The target is a polymerase beta nucleotidyltransferase domain-containing protein from Desulfobacteraceae bacterium IS3, and the sequence may cover just one domain.

Target sequence: MEKNRISFLSIEYERKYLDMIRCMTLRIFQGHDCTIFLFGSRAEGKFQRGSDYDIGVSGLDEPTFFRLKARLSDEVEESLIPYKADVVNFDKVSEDFKNIALRNTVLWKRN

The starting design is a helical, 68-residue minibinder: DDDFLDFLKRLQAEVEEVLRKTKDTSAETRRKKKALKKLQREVLAAMFGGNREEVHREVRRELQEPRQ

Backbone model:
């Protein structure tokens, strides 16, 4: 009983913060023809204390990608979200990286 | 312990409210925000099963910082 309540309370906060960064990301990247997904430990459900968000993006030219990534990073820092966003341009990563990262993803936006 | 969980919930809500109200982007304010986010992470870790004494120590430190 007590163990289940502790897990439940933590999950509610983590769900809130995940929803906040998802919505923030979608708003910032709105109007661009790109694919956005969560990957890494949070997509696998294996995060422990203090995991940052791993956010994958594909379909943007590099200048646009960097501009939007910088904007998201600034907005996350100014928010009440306690973790950082690690935004990765999947058009520029190795195939080996893709093979590992794409095994477990949560799609946020389809181009 | 339900009382400790209630304390953590109240503390997290208070820290979130301070962060929500803080709009200033000065270097001093950014340092204070980073300290509050560190406290958030410790509170969340305690909710998951972290050390109760560590959370209480960090809260006392943050509340005892001198004002300028």
């Amino acid at each position: 009983m007590e163990k289940n309540r502790i897990s439940f309370l933590s999950i509610e906060y983590e769900r809130k913060y995940l929803d906040m960064i998802r919505c923030m990301t979608l708003r910032i990247f709105q109007g661009h023809d790109c694919t956005i997904f969560l990957f890494g430990s949070r997509a696998e459900g294996k995060f422990q204390r203090g995991s940052d968000y791993d956010i994958g993006v594909s379909g943007l030219d590099e200048p646009t990608f960097f501009r939007l990534k910088a904007r998201l990073s600034d907005e996350v820092e100014e928010s009440l979200i306690p973790y950082k966003a690690d935004v990765v341009n999947f058009d520029k990563v190795s195939e080996d990286f893709k093979n590992i990262a794409l095994r477990n993803t949560v799609l946020w936006k389809r181009n | 312990d339900d009382d400790f969980l209630d304390f953590l919930k109240r503390l997290q809500a208070e820290v979130e409210e301070v962060l929500r109200k803080t709009k200033d982007t000065s270097a001093e304010t950014r340092r204070k925000k980073k300290a509050l986010k560190k406290l958030q992470r410790e509170v969340l870790a305690a909710m998951f099963g972290g050390n109760r004494e560590e959370v209480h120590r960090e809260v006392r430190r943050e509340l005892q910082e001198p004002r300028q």

The site includes the target's helical stretch from R5 to Y17, a helix end and loop running from V76 to Y83, and the loop residues Q48 and R49. All structures and binding outcomes here are computed, not measured. Each variant is made from, and compared with, the best design so far, called the parent. Edits always name binder residues.

## Variant 1: E16M/R20I/K33N/F48A

The E16M/R20I/K33N/F48A variant is predicted to bind far worse and is dropped. In the parent, binder E16 forms a salt bridge with target K16 and a hydrogen bond with target Y17, while binder K33 pairs with target E78. Binder R20 and F48 only graze the target. Losing both charge pairs may be the cost, but the variant has no reliable placement to inspect.

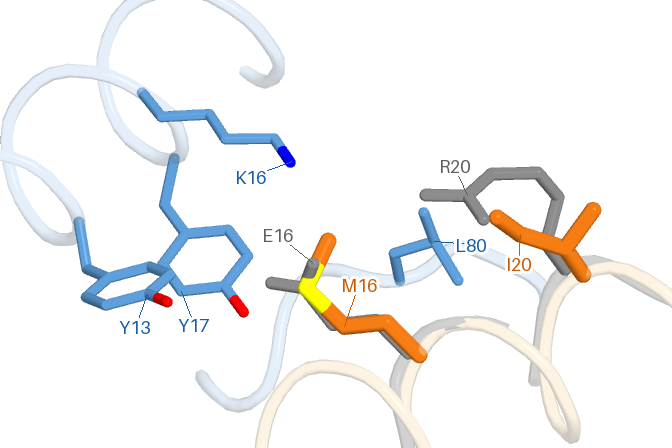
E16M and R20I are shown with target Y13, K16, Y17 and L80, with old side chains in gray, new ones in orange and target residues in blue. Only one of the repeated predictions is pictured each time, with dashes for its possible hydrogen bonds; a bond that most other predictions lack is treated as absent in the text.

## Variant 2: Q12E

With Q12E, the binder's hold is predicted to tighten, and this becomes the parent. On the binder's first helix, glutamate keeps glutamine's packing against target Y13 and hydrogen bond to target Y17, and adds a salt bridge to target K16. The binder repositions: its L5 and L8 meet target Y13, and its E16 gives up target K16 and Y17. Position 12 seems the better place for an acid serving that pair.

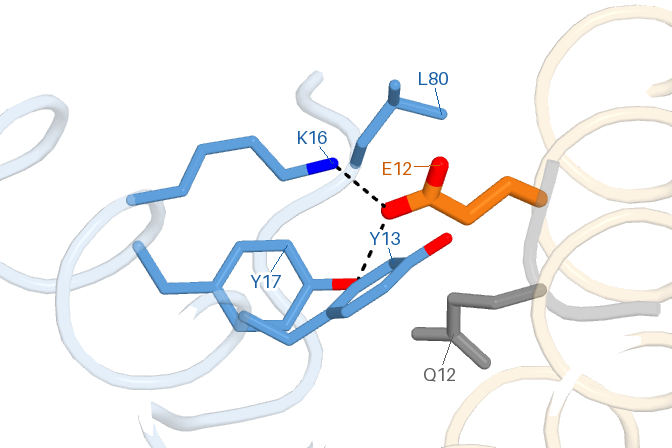
Q12E is shown with target Y13, K16, Y17 and L80, with the old binder laid onto the new pose.

## Variant 3: R41P

Built from the new parent, R41P is predicted to be much the weaker binder. R41, in the binder's second helix, lies against target P82 and Y83 and hydrogen-bonds to the P82 backbone. Proline cannot donate that bond and tends to disrupt helices. Either could explain why no dependable complex emerges.

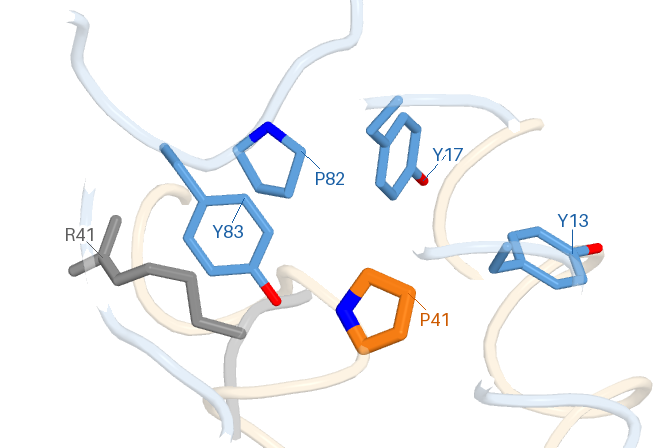
R41P is shown with target Y13, Y17, P82 and Y83, with the variant laid onto the earlier design's pose.

## Variant 4: D2F/L8A/E12F/K37I

The predicted affinity of D2F/L8A/E12F/K37I trails the parent's by a wide margin, and its placement is uncertain. Binder K37 normally hydrogen-bonds to the backbone of target V76, E77, S79 and I81. A lysine amine suits the carbonyls exposed at a helix end, whereas isoleucine offers them nothing. The edits also remove binder E12's polar bonds, D2's salt bridge to target R5 and the L8 side chain beside target Y13, so the blame cannot be assigned.

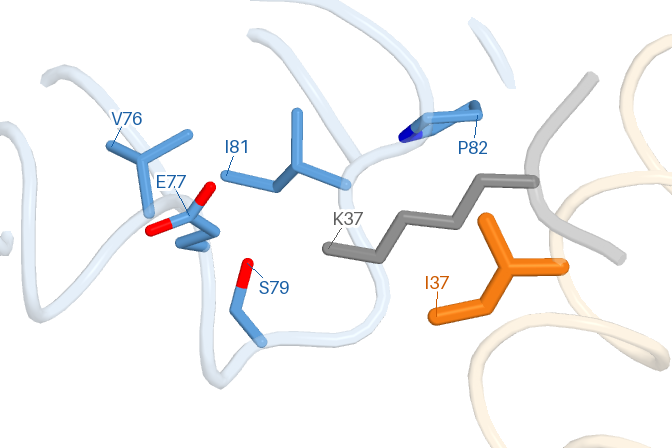
K37I is shown with target V76, E77, S79, I81 and P82.

## Variant 5: D2F/L8Y/T25K/F48A

For D2F/L8Y/T25K/F48A, predicted binding shows a gain, and all the edits carry forward. Binder Y8 keeps leucine's contact with target Y13, and also stacks its bulk against target Y17 and hydrogen-bonds to it. That is a plausible source of the gain, though it is not isolated.

The design tolerates losing binder D2's salt bridge to target R5 and F48's packing against target I11. Binder position 25 stays clear of the target.

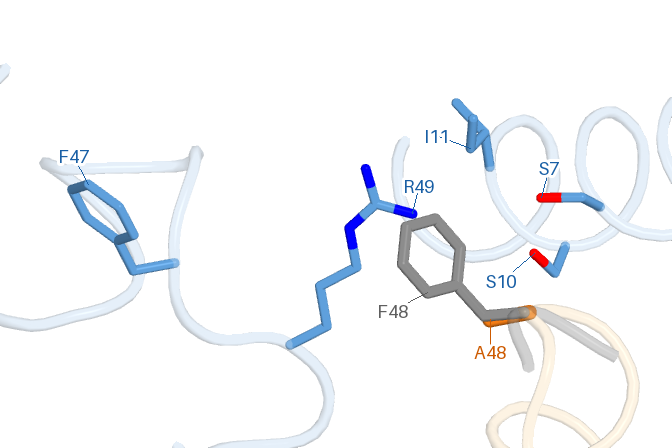
F48A is shown with target S7, S10, I11, F47 and R49.

## Variant 6: E12D/V15Y/K37A/R41Y

The E12D/V15Y/K37A/R41Y variant is discarded, with far worse predicted binding and no trustworthy docking. It removes the groups by which binder K37 and R41 bond to the backbone of the target's V76 to Y83 stretch. It also shortens the acid facing target K16 and puts a large ring where valine met target L80. Any of these could contribute.

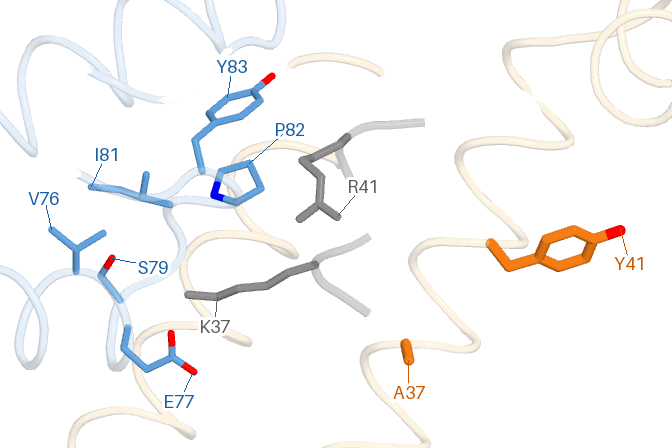
R41Y and K37A are shown with target V76, E77, S79, I81, P82 and Y83, with the variant laid onto the earlier design's pose.

## Variant 7: K33R

With K33R, the modelled hold loosens, so the parent stays. Binder K33 forms salt bridges with target E77 and E78, but arginine keeps only the E77 interaction. Since the charge is unchanged, the result suggests that side-chain geometry, and reaching target E78 in particular, matters here.

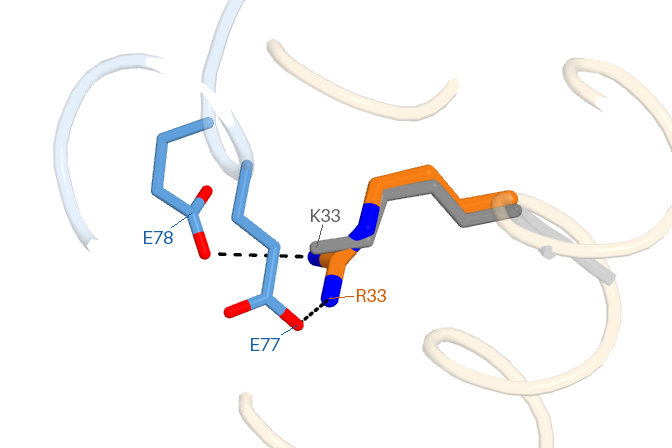
K33R is shown with target E77 and E78.

## Variant 8: F4I/K9E/V15L

F4I/K9E/V15L is predicted to be the stronger binder and replaces the parent. Binder I4 settles against target I6, where phenylalanine made no lasting contact, and binder L5 joins it. Binder L15 meets target L80 as valine did, while position 9 still only brushes target Y13. Binder K33 lets go of target E77 but keeps E78. Better hydrophobic packing is a reasonable explanation, though no edit can be credited alone.

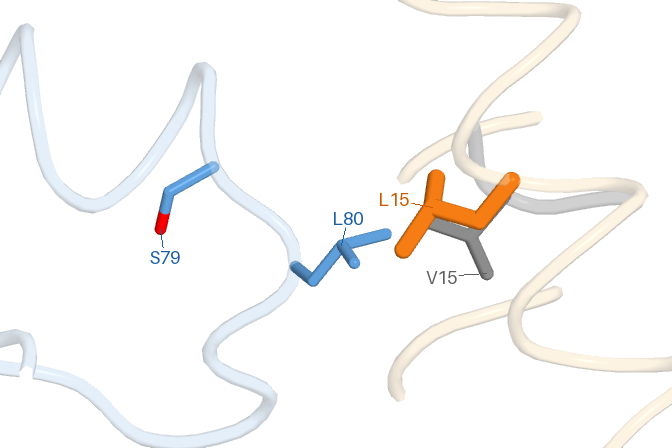
V15L is shown with target S79 and L80.

## Variant 9: E12W/K33H/Q40V/R41W

The computed affinity of E12W/K33H/Q40V/R41W falls far below the parent's. Binder Q40 normally links target Y17 to the L80 backbone through hydrogen bonds, which valine cannot make. The charged side chains at binder 12, 33 and 41 go too. With no credible bound structure, we can only infer that these rings and valine are poor substitutes for that polar network.

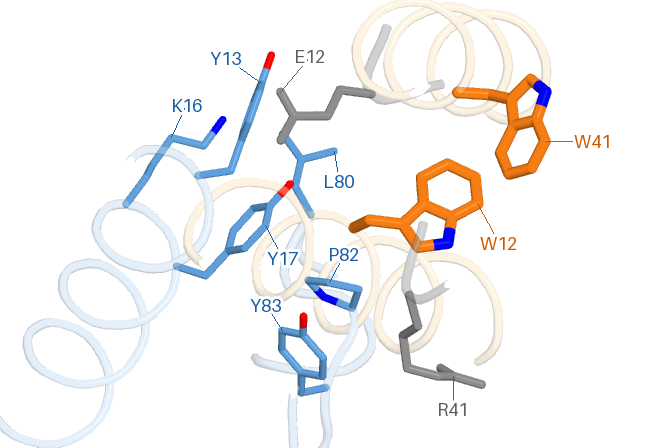
R41W and E12W are shown with target Y13, K16, Y17, L80, P82 and Y83, with the variant laid onto the earlier design's pose.

## Variant 10: R52K

For R52K, predicted binding is about level with the parent, which is retained. On the binder's third helix, arginine skims target I6 and lysine skims target Q48. A conservative swap at such a marginal contact would be expected to matter little.

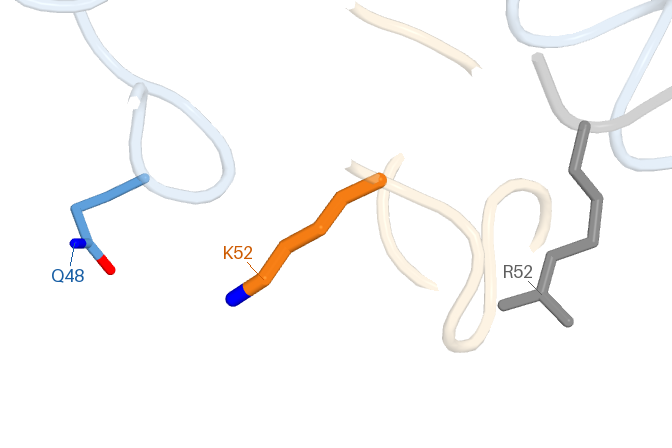
R52K is shown with target Q48, with the old binder laid onto the new pose.

## Variant 11: K33R/R41Y/A45Y

The K33R/R41Y/A45Y variant is predicted to bind worse and is set aside. Both new tyrosines rest against target R49, and binder Y41 hydrogen-bonds to it and to the target G50 backbone. The binder moves, bringing its V55, E58 and V59 onto target I11. However, position 41 loses target P82, and binder R33 again takes target E77 in place of E78. The new contacts apparently do not repay those losses.

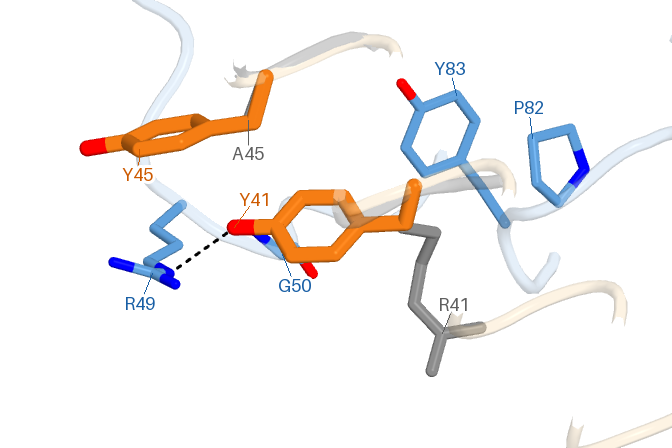
R41Y and A45Y are shown with target R49, G50, P82 and Y83.

## Variant 12: E9F/E12W/L15M

With E9F/E12W/L15M, the hold is predicted to loosen greatly. Binder F9 gains packing against target L9 and Y13, but W12 only grazes target Y17 and L80, and M15 loses target L80. Binder I4, L5 and Y8 also shed hydrophobic contacts. Binder E16 picks up the salt bridge to target K16, yet this seems not to replace all that E12 did.

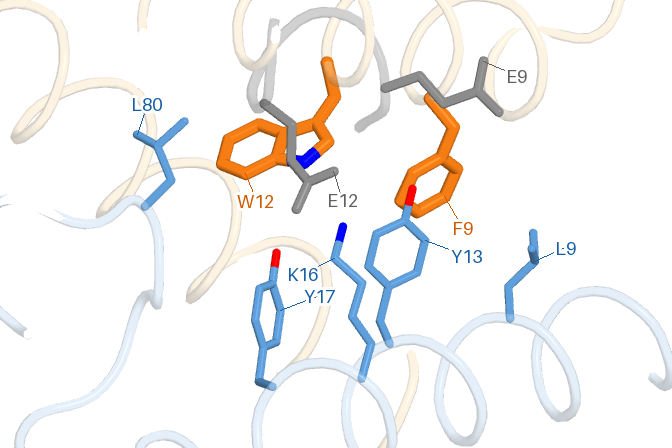
E12W and E9F are shown with target L9, Y13, K16, Y17 and L80.

## Variant 13: E9L/E12I/R41I

E9L/E12I/R41I is modelled as a far weaker binder than the parent. Again a hydrophobic residue at binder 9 meets target L9 and Y13 while position 12 disengages. The binder shifts, and its Y8 loses its contact with target Y13 and its bond to Y17. Binder I41 still lies against target P82 and Y83 but cannot bond to the backbone, hinting that packing is only part of arginine's job.

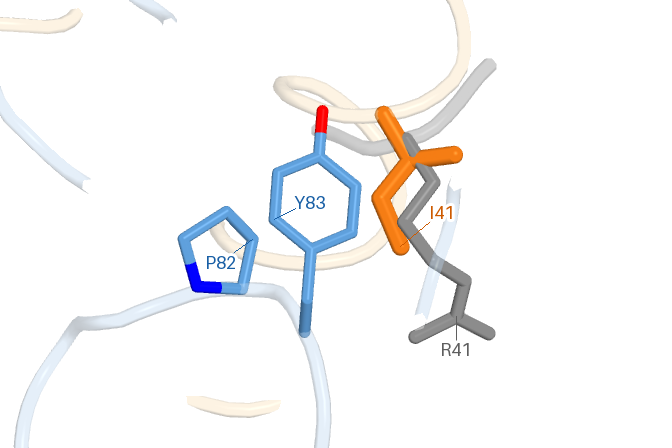
R41I is shown with target P82 and Y83.

## Variant 14: A27P

The predicted affinity of A27P roughly equals the parent's, and the edit is not kept. Neither residue makes lasting contact with the target. Position 27 lies near the start of the binder's second helix, where proline is generally easier to accommodate than in the middle.

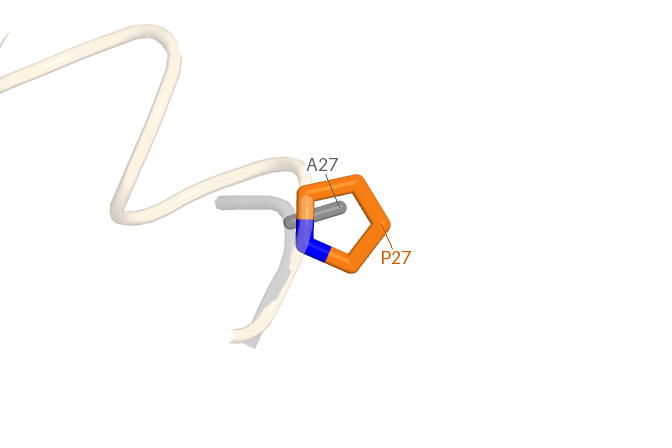
A27P is shown with no target residue close enough to be drawn.

## Variant 15: L15Y/E16N/K33L

For L15Y/E16N/K33L, the prediction is a loss relative to the parent. Binder Y15 keeps contact with target L80 and adds hydrogen bonds to the backbone of target E77 and S79, while position 16 stays marginal. But binder L33 cannot pair with target E78, and as the binder resettles, its Q40 loses target Y17. These losses may outweigh the tyrosine's new bonds.

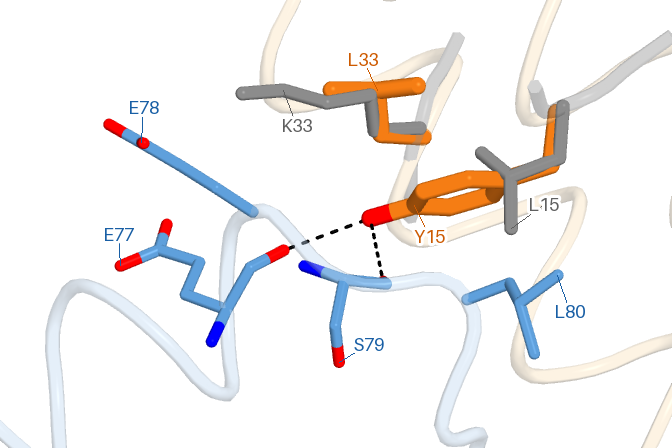
L15Y and K33L are shown with target E77, E78, S79 and L80.

## Variant 16: K33N/Q40F/R41I/L44W

The K33N/Q40F/R41I/L44W variant is dropped, as it is predicted to bind far worse. Binder W44 spreads beyond leucine's patch of target Y13, Y17 and Y83 to reach S10, E14 and P82, and hydrogen-bonds to Y83. Meanwhile binder N33 loses target E78, F40 and I41 lose their predecessors' hydrogen bonds, and I4 and L5 leave target I6. One broad contact does not appear to offset losses across the interface.

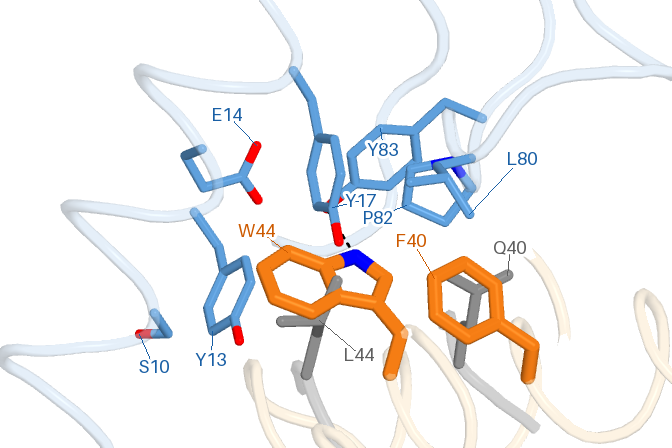
L44W and Q40F are shown with target S10, Y13, E14, Y17, L80, P82 and Y83.

## Variant 17: Y8F/E9Q/Q40I

With Y8F/E9Q/Q40I, the predicted hold stays about the same, so the parent stands. Binder F8 lies against target Y13 and Y17, and I40 against target P82, but neither keeps the old hydrogen bonds. Binder Q9 gains one to target Y13, and a shift brings binder L44, V55 and H56 against target S10, I11 and F47, respectively. The bonds from binder Y8 and Q40 thus look replaceable, perhaps because other contacts compensate.

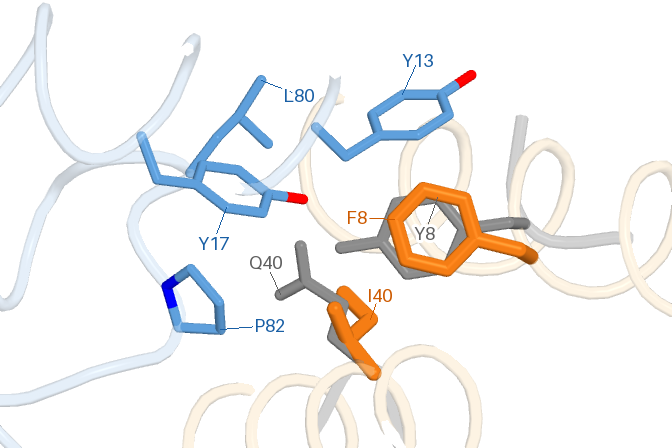
Y8F and Q40I are shown with target Y13, Y17, L80 and P82.

## Variant 18: I4M/L15F/K37E

I4M/L15F/K37E is expected to be much weaker than the parent. Binder E37 loses lysine's backbone bonds and puts a negative charge near target E77. The binder is displaced, its K33 switching from target E78 to E77. Binder F15 still meets target L80, while M4 leaves target I6. Charge reversal is the likeliest cause, although it is not tested alone.

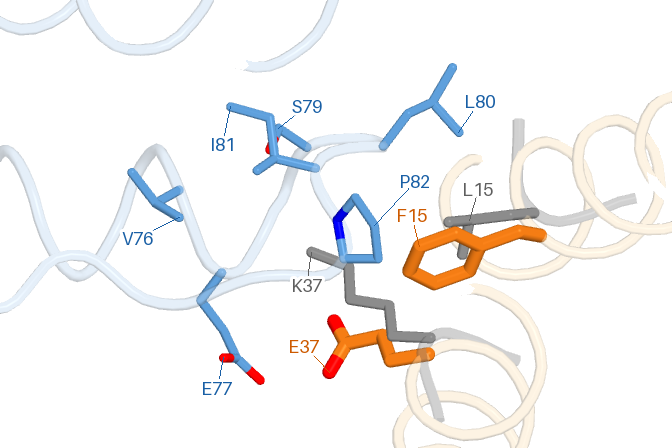
K37E and L15F are shown with target V76, E77, S79, L80, I81 and P82.

## Variant 19: E12D/R41S/A48H

The modelled affinity of E12D/R41S/A48H trails the parent's. Binder H48 adds hydrogen bonds to target S10 and E14. However, binder D12 loses the salt bridge to target K16 and the bond to Y17, probably because aspartate is too short. Binder S41 keeps target Y83 but loses P82, and binder Q40's hydrogen bonds disappear too.

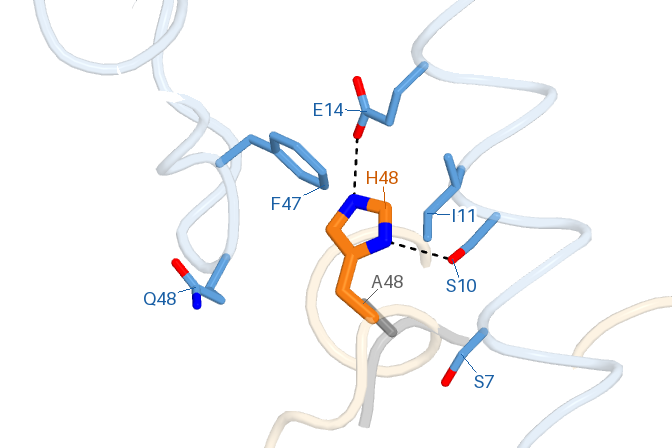
A48H is shown with target S7, S10, I11, E14, F47 and Q48.

## The final design and what the target wants

Variant 8 is the best design overall. It carries D2F/F4I/L8Y/K9E/Q12E/V15L/T25K/F48A and is predicted to bind far better than the start, with a confidently modelled interface.

Final sequence: DFDILDFYERLEAELEEVLRKTKDKSAETRRKKKALKKLQREVLAAMAGGNREEVHREVRRELQEPRQ

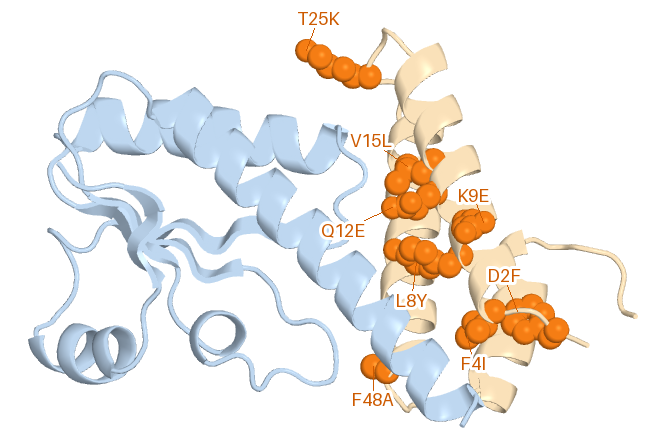
The whole final complex is shown with the target in pale blue, the binder in pale orange and side chains that differ from the start as orange spheres.

On the binder's first helix, the predictions favor glutamate at 12, reaching target K16 and Y17 while lying against Y13. Around it they favor aliphatic residues at binder 4 and 5 for target I6 and L9, an aromatic ring at 8 for target Y13 and Y17, and leucine at 15 for target L80.

On the second helix, they favor lysine at 33 for target E78, lysine at 37 for the backbone from target V76 to I81, and arginine at 41 for target P82 and Y83. Binder L44 and M47 supply hydrophobic cover around target Y13. Glutamine fits at binder 40, though isoleucine is tolerated alongside other edits, and positions 27 and 52 accept the swaps tried.

The predictions argue against arginine at binder 33, proline at 41, an acid at 37, and trading the charged side chains at these positions or at 12 for bulk. Every variant that replaces E12, K33, K37 or R41 is predicted to bind worse, even when it gains contacts elsewhere. Only K33R and R41P test such a replacement alone, so the other preferences among these positions lean largely on combined edits.